# Substitutions in a minibinder against a Cajanus cajan Pol polyprotein

The starting design is a 69-residue minibinder modelled against the retrovirus-related Pol polyprotein from transposon TNT 1-94 of Cajanus cajan, possibly a single domain of it.

Target sequence: MKAHLKPLLLTLMIKGHKVNKVLVNGGVVINILPRTMLKRFGKILVDLKPHNILISDYAGKSSQPEGMILLDVEKGTVKRTTMFIVTPSKANFNVLLGREWIHGVGAVSSNVHQKIFFCNDDEGLEVLDADQKEYEVGMYFADQ

Starting binder: PPIERRRFVLKGQRFRAEFDRETGDLRIIQLPNPDGSNRPVDHDDLLIYVFQNLGFDDAAQSLRDQFLQ

Computed backbone of the complex, before any changes:
């Protein structure tokens, strides 16, 4: 067993498609969509809005993440049109949902309990269980 | 100053992140290692690190504001 918390993974609906390997990470404020997921939603690079992020490598070559997109994210009674930064990388996850989504839907996440909790006005507390499959998701808290 | 700068190390590579509060620009700049041990780091890793560890929540909000305009 690794020395850090078990990742919190969900399966949920994004733009009407069932998507697994959705990593919920309350340590990250942004949401991330790998570029390879775009065609699954019928989207292409020209559908993306630009952003002001620039990345320069060690040789001085600059690049940008692909852009930003809104997609509808649904699970149970929870629905949110969610902003994603689209990246060119192949990742171990299909989608990363950060604090923007977590707080935007009024949720509390618990890696220890493998659950997400929502306050629902009509029914009180709604609880969603994480998928039980374990993945090595890499070290998303940085080495010092 | 209007440009906030932070240095960090990720996967043995050195970086500087710069956020310009006036323009909303975020730059993540890899700095060459003196010993020549340079290698690329994936954009996902960089974005996650910056937005998780460097206190750039204002940069994330700026991105959302830009998108909604």
């Amino acid at each position: 067993m690794k020395a850090h918390l078990k990742p919190l993974l969900l399966t949920l609906m994004i733009k009407g498609h069932k998507v697994n390997k959705v990593l919920v990470n309350g340590g990250v404020v942004i949401n991330i969509l790998p570029r390879t997921m775009l065609k699954r939603f019928g989207k292409i690079l020209v559908d993306l809005k630009p952003h002001n992020i620039l990345i320069s490598d060690y040789a001085g070559k600059s690049s940008q993440p692909e852009g930003m997109i809104l997609l509808d994210v649904e699970k149970g009674t929870v629905k949110r049109t969610t902003m994603f930064i689209v990246t060119p990388s192949k990742a171990n996850f299909n989608v990363l949902l950060g604090r923007e989504w977590i707080h935007g839907v009024g949720a509390v996440s618990s890696n220890v309990h493998q659950k997400i909790f929502f306050c629902n006005d009509d029914e009180g507390l709604e609880v969603l269980d994480a998928d039980q499959k374990e993945y090595e998701v890499g070290m998303y808290f940085a080495d010092q | 100053p209007p440009i906030e700068r932070r240095r960090f190390v990720l996967k043995g590579q050195r970086f500087r992140a710069e956020f310009d509060r006036e323009t909303g620009d975020l730059r993540i700049i890899q700095l060459p290692n003196p010993d020549g041990s340079n290698r690329p780091v994936d954009h996902d890793d960089l974005l996650i690190y910056v937005f998780q560890n460097l206190g750039f929540d204002d940069a994330a909000q700026s991105l959302r504001d830009q998108f909604l305009q």

The binder's third strand pairs with the target backbone through L26, I28 and Q30, running along target N52 to Y58. Its first helix sets I48 against target I32, F93, L96 and Y140, and F51 against target V29 and I30. Its second helix rests F67 on the surface around target M68 and forms salt bridges from D57 and R64 to target R99 and E100, respectively.

All structures and outcomes here are computed, and none is measured. Each candidate is built on the running best, initially the starting design, and compared with it.

## R27I + R64A

As long as R27I + R64A is included, the binder is predicted to fall far short of the running best. No reliable pose emerges. Binder R27 only grazes target L54, whereas R64 reaches target E100. Alanine offers neither arginine's charge nor its bulk, though the paired change leaves the cause uncertain.

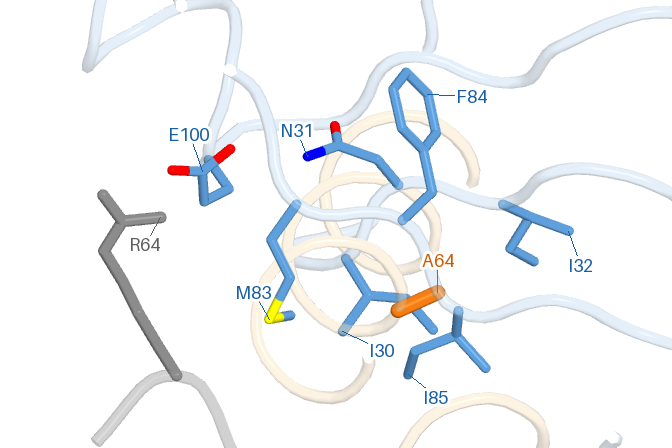
R64A overlaid on the earlier pose near target M83 and E100, with the old side chain gray, the new one orange and target residues blue. These views use one predicted model apiece and draw its polar contacts as dashes; only those that persist from model to model count as bonds in the text.

## Y49E + F51Y + F67A

What Y49E + F51Y + F67A does to predicted binding is weaken it sharply. The complex cannot be placed with confidence. Binder Y49 has no stable contact to lose, but F51Y brings a hydroxyl to a nonpolar patch, and F67A removes the ring covering target M68, L70 and M83.

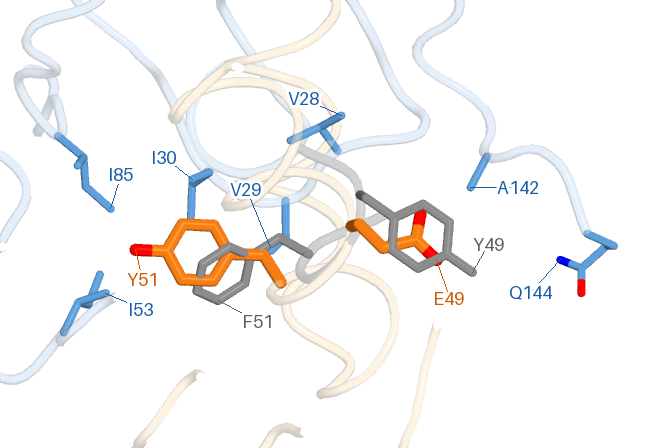
F51Y + Y49E overlaid on the earlier pose near target V28, V29 and I30.

## I28H + F67M

In this candidate, I28H + F67M renders the modelled binder far less sticky toward the target. Its pose is unresolved. Histidine is a more polar partner for target I55 than isoleucine, and flexible methionine may cover the M68 surface less well than a flat ring.

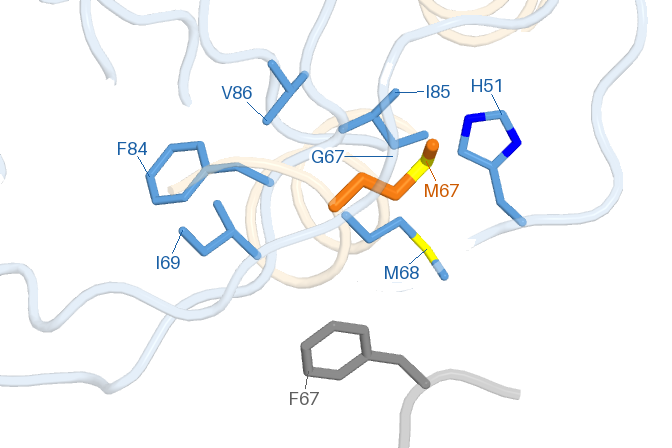
F67M overlaid on the earlier pose near target M68 and I69.

## L26N + Q30V

With L26N + Q30V, the binder is expected to trail the running best badly. Again, no dependable pose results. Both positions belong to the pairing strand, where L26 lies against target I53 and Q30 against target D57 and Y58. Altering both ends may unsettle that pairing.

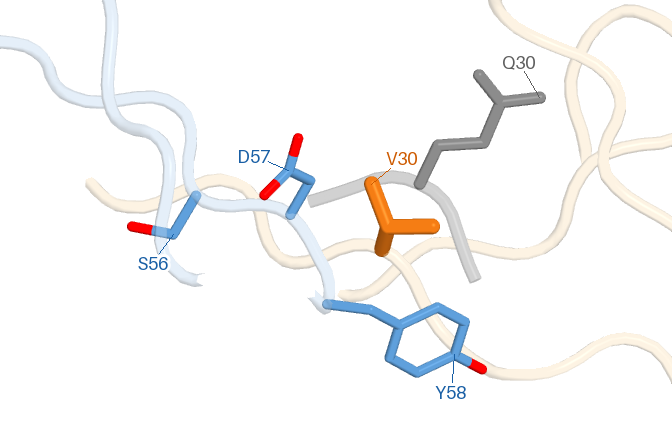
Q30V beside target S56, D57 and Y58.

## G24L + Q30R + I48V

The computed effect of G24L + Q30R + I48V is to weaken binding. Binder position 24 still only brushes target N52, and R30 keeps the strand paired but stops packing on target Y58. Valine at 48 scarcely reaches target I32 and L96, suggesting an underfilled hydrophobic pocket. New contacts from binder F51 to target I53 and binder L63 to target H51 do not compensate.

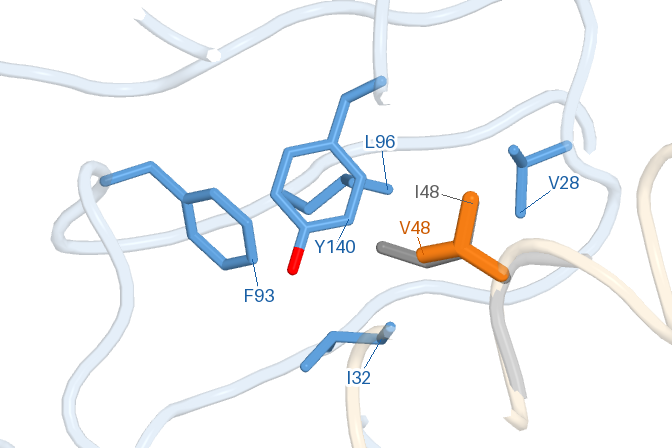
I48V among target V28, I32, F93, L96 and Y140.

## N38M + D42Q

N38M + D42Q leaves the binder much less adhesive in the prediction. No trustworthy pose is found. Binder N38 lies on target Y58, and D42 hardly meets target S89, so the contacts explain little. Asparagine and aspartate often stabilize turns and helix starts, a role that may be lost here.

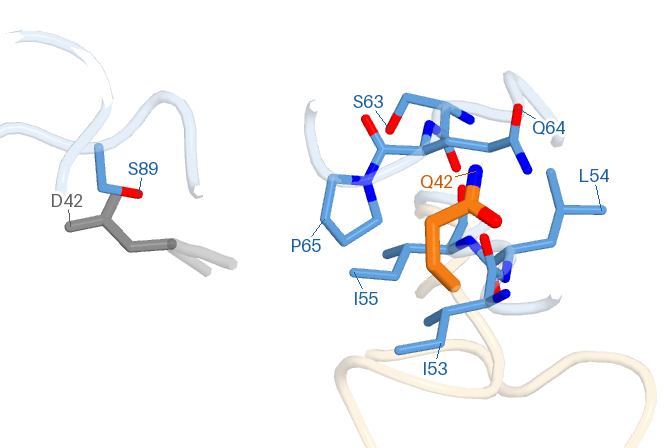
D42Q overlaid on the earlier pose near target S63, P65 and S89.

## P40I + F51V

Carrying P40I + F51V, the binder is predicted to perform far below the running best. Its placement is uncertain. Binder P40 only skims target Y58 but may stiffen its loop, while valine probably cannot span target V29 and I30 as F51 does.

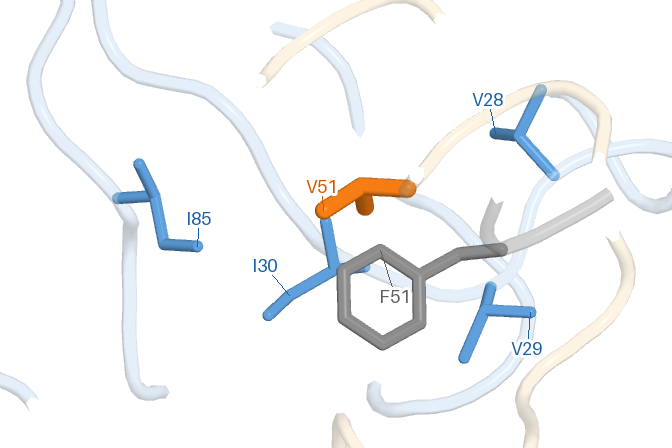
F51V beside target V28, V29, I30 and I85.

## G24E + L54G

What G24E + L54G does to modelled binding is strengthen it greatly. Neither new residue makes much contact: binder E24 brushes target N52, and G54 brushes target R99. Nearby, however, binder F51 and N53 gain backbone hydrogen bonds to target V29 and G27, respectively, while binder Q52 gives up its bond to target N25 and its packing on G27. Glycine's flexibility may let this loop settle against the target, although its effect is not isolated. This candidate becomes the running best.

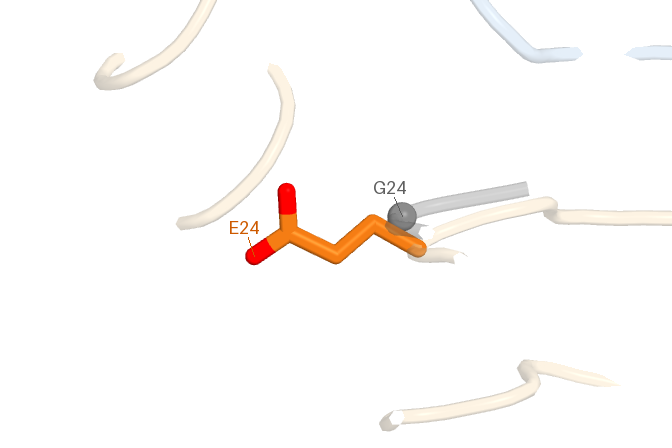
G24E, with no target residue near enough to be drawn.

## L26N + I29L + D57Y

Here L26N + I29L + D57Y makes the binder less sticky in the model. Binder N26 retains the strand pairing and the contact with target I53, and position 29 remains peripheral. Y57 trades the salt bridge to target R99 for packing on target V29. Binder L46, F51 and L63 lose their packing on target I55, V29 and M68, respectively, suggesting a generally looser fit.

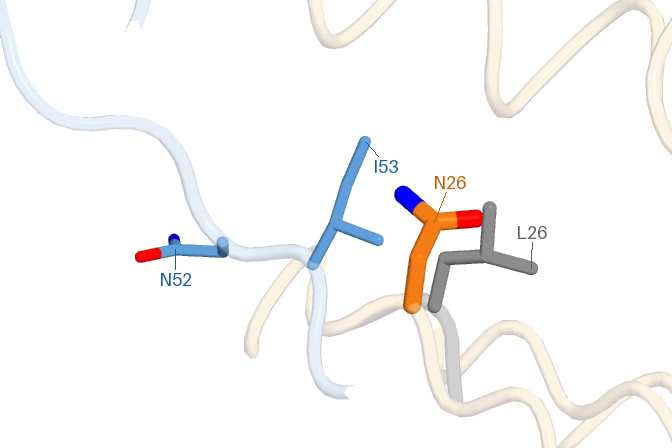
L26N beside target N52 and I53.

## P40I + I48V + L63E

As long as P40I + I48V + L63E is present, the binder is expected to underperform the running best by a wide margin. Binder I40 gains packing on target D57 and Y58, but V48 again falls short of its pocket. E63 bonds to the backbone of target N52 and leaves target M68, placing a charge where leucine supplied nonpolar cover, which is probably costly.

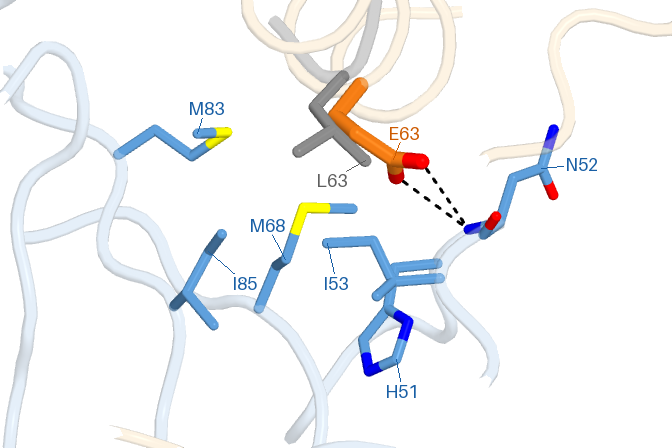
L63E near target H51, N52, I53 and M68.

## D44S + D57G

What D44S + D57G does to predicted binding is leave it essentially as is. Binder S44 replaces packing on target T87 with a hydrogen bond, and binder D42 gains one to target S89. G57 forfeits the salt bridge to target R99. Either gains and losses cancel or the bridge matters little. The running best is retained.

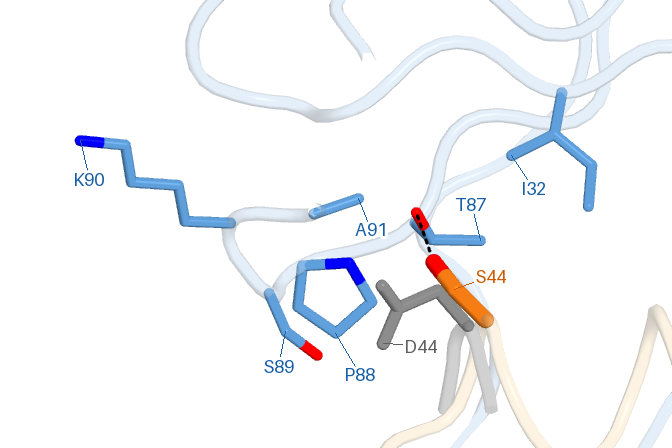
D44S near target T87, P88 and S89.

## I48M + Q52V + G54E

I48M + Q52V + G54E renders the binder far less sticky, by computation. Binder M48 holds target I32 and L96 but loses F93 and Y140, while position 52 stays on target V28. E54 makes no lasting contact, and the backbone bond from binder N53 to target G27 disappears, consistent with a loop that depends on glycine.

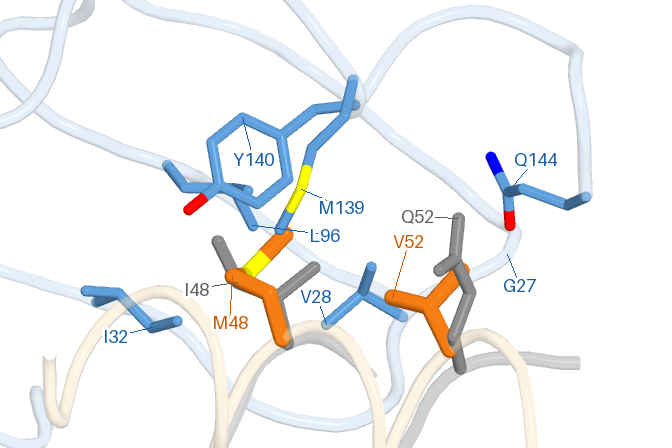
I48M + Q52V near target G27, V28, I32, L96 and Y140.

## D25I + Q66N

With D25I + Q66N, the binder is predicted to outbind the running best. Binder D25 hardly touches target N52, whereas I25 packs on target L54. N66 loses the backbone bond to target K49 and makes only glancing contact. The added hydrophobic packing, from a residue well suited to strands, is the likelier source of the gain. Both substitutions are carried forward.

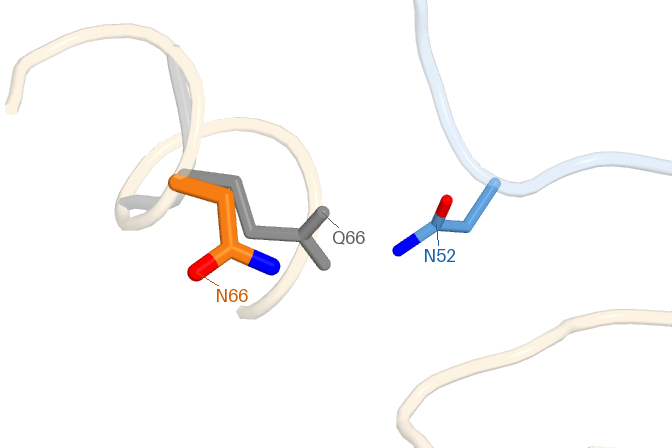
Q66N beside target N52.

## I29E + H43Q + D44S

The modelled effect of I29E + H43Q + D44S is to strengthen binding. Binder position 29 still only grazes target S56. Q43 keeps histidine's contacts with target I55, S63 and P88 and adds packing on P65. S44 bonds to target T87, and binder residues 42 to 44 all hydrogen-bond with target S89, suggesting that neutral polar side chains suit this hydroxyl-rich edge. Binder D45 and I48 also gain packing on target M139 and V28, respectively, although binder F67 loses its backbone bond to target K49. This becomes the running best.

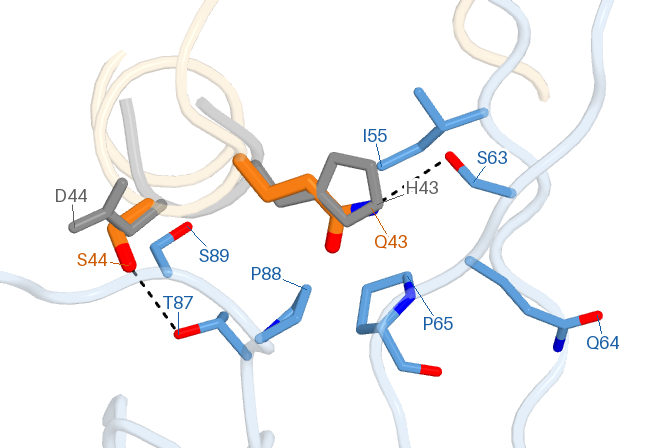
H43Q + D44S near target S63, P65, T87 and S89.

## E24D + L26S + F51V

In this candidate, E24D + L26S + F51V makes the predicted grip on the target far weaker. No pose is well supported. Binder position 24 is marginal to the interface, but the other substitutions shrink the side chains covering target I53, V29 and I30, plausibly loosening the neighbouring backbone bonds too.

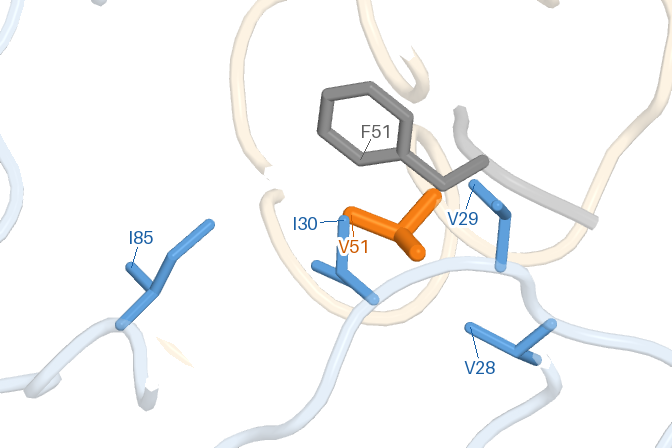
F51V overlaid on the earlier pose near target V29 and I30.

## Q30V + S44Q + Q52T

So long as it carries Q30V + S44Q + Q52T, the binder is expected to lag behind the running best. Binder V30 stays on target D57 and Y58 but loses the backbone bond to S56, and position 52 remains marginal. Q44 keeps serine's hydrogen bonds and adds packing on target I32 and F93. Other contacts shift both ways, so the shortened strand pairing is only a tentative explanation.

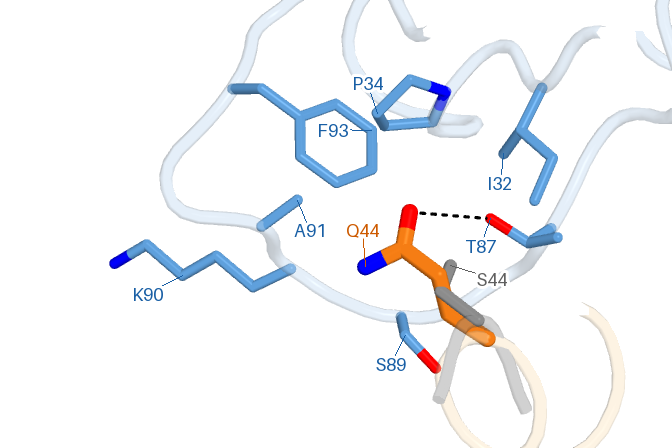
S44Q near target I32, T87, S89 and F93.

## L46Y + R64L + F67Q

What L46Y + R64L + F67Q does to computed binding is weaken it. Binder Y46 still meets target I55, but binder I28 no longer does, perhaps through crowding. L64 keeps contact with target M83 without the salt bridge to E100. Q67 loses target I69 and lays a polar amide on a largely nonpolar surface.

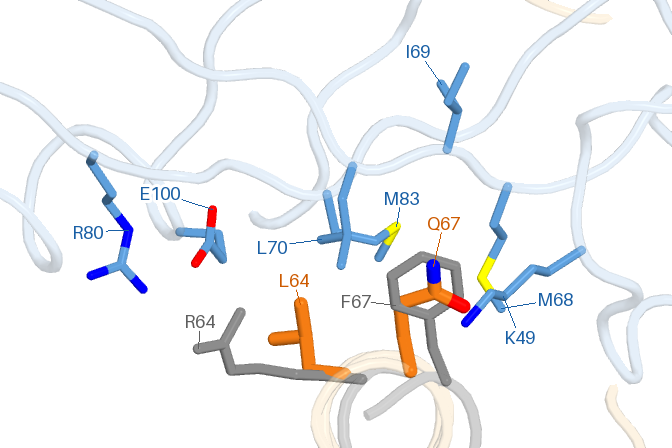
F67Q + R64L near target M68, L70, M83 and E100.

## E24G + R64F

E24G + R64F leaves the modelled binder about as sticky as before. Binder position 24 only skims target N52 either way. F64 gives up the salt bridge to target E100 but escapes the like charge of target R80 and packs on target I30, M83 and E100. These changes may offset one another. Neither substitution is kept.

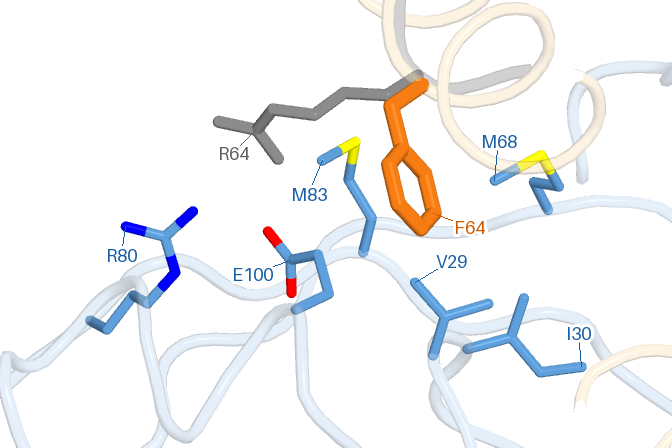
R64F near target I30, R80, M83 and E100.

## E29Y + A60V

With E29Y + A60V included, the binder is predicted to fall well below the running best, by a large margin. It has no convincing pose. Binder E29 scarcely reaches target S56, whereas A60 sits directly on target V29, where a branched side chain may not fit.

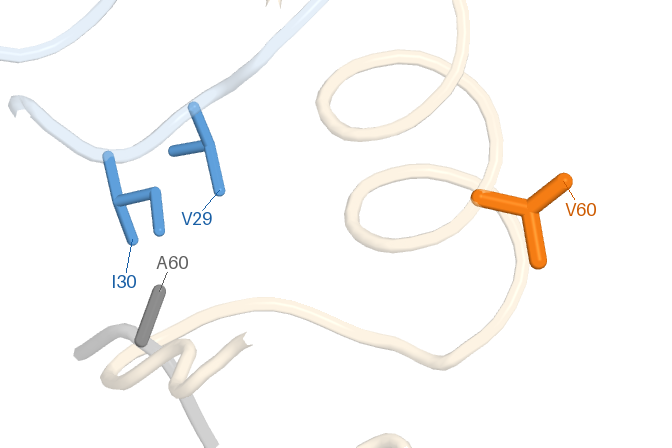
A60V overlaid on the earlier pose near target V29 and I30.

## The resulting design and the target's preferences

The best design overall carries G24E + D25I + I29E + H43Q + D44S + L54G + Q66N. It has a confidently modelled interface and is predicted to bind far better than the start.

Final binder: PPIERRRFVLKGQRFRAEFDRETEILRIEQLPNPDGSNRPVDQSDLLIYVFQNGGFDDAAQSLRDNFLQ

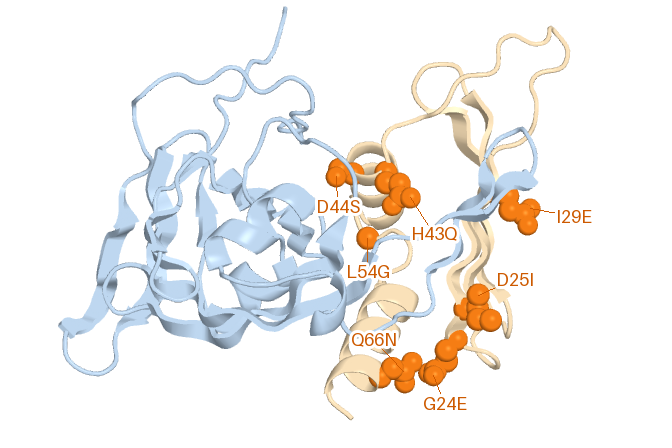
The final complex, with the target pale blue, the binder pale orange and side chains differing from the start as orange spheres.

Because the substitutions come in groups, preferences at single positions remain inferences. The predictions favor a binder strand paired along target N52 to S56, with hydrophobic residues at 25, 26 and 28 and glutamine at 30. They also favor a nonpolar core: binder I48 filling the pocket at target I32, F93 and L96, F51 covering target V29 and I30, L63 on target I53 and M68, and F67 spanning target M68 to L70 and M83.

Around this core, the models prefer neutral hydrogen-bonding residues at binder 43 and 44, facing target S63, T87 and S89, and glycine at 54, beside the backbone bonds to target G27 and V29. The salt bridges from binder 57 and 64 appear negotiable, and position 24 contributes little direct contact. The predictions argue against shrinking the core side chains or making them polar, against enlarging binder A60, and against exchanging backbone pairing for extra peripheral packing.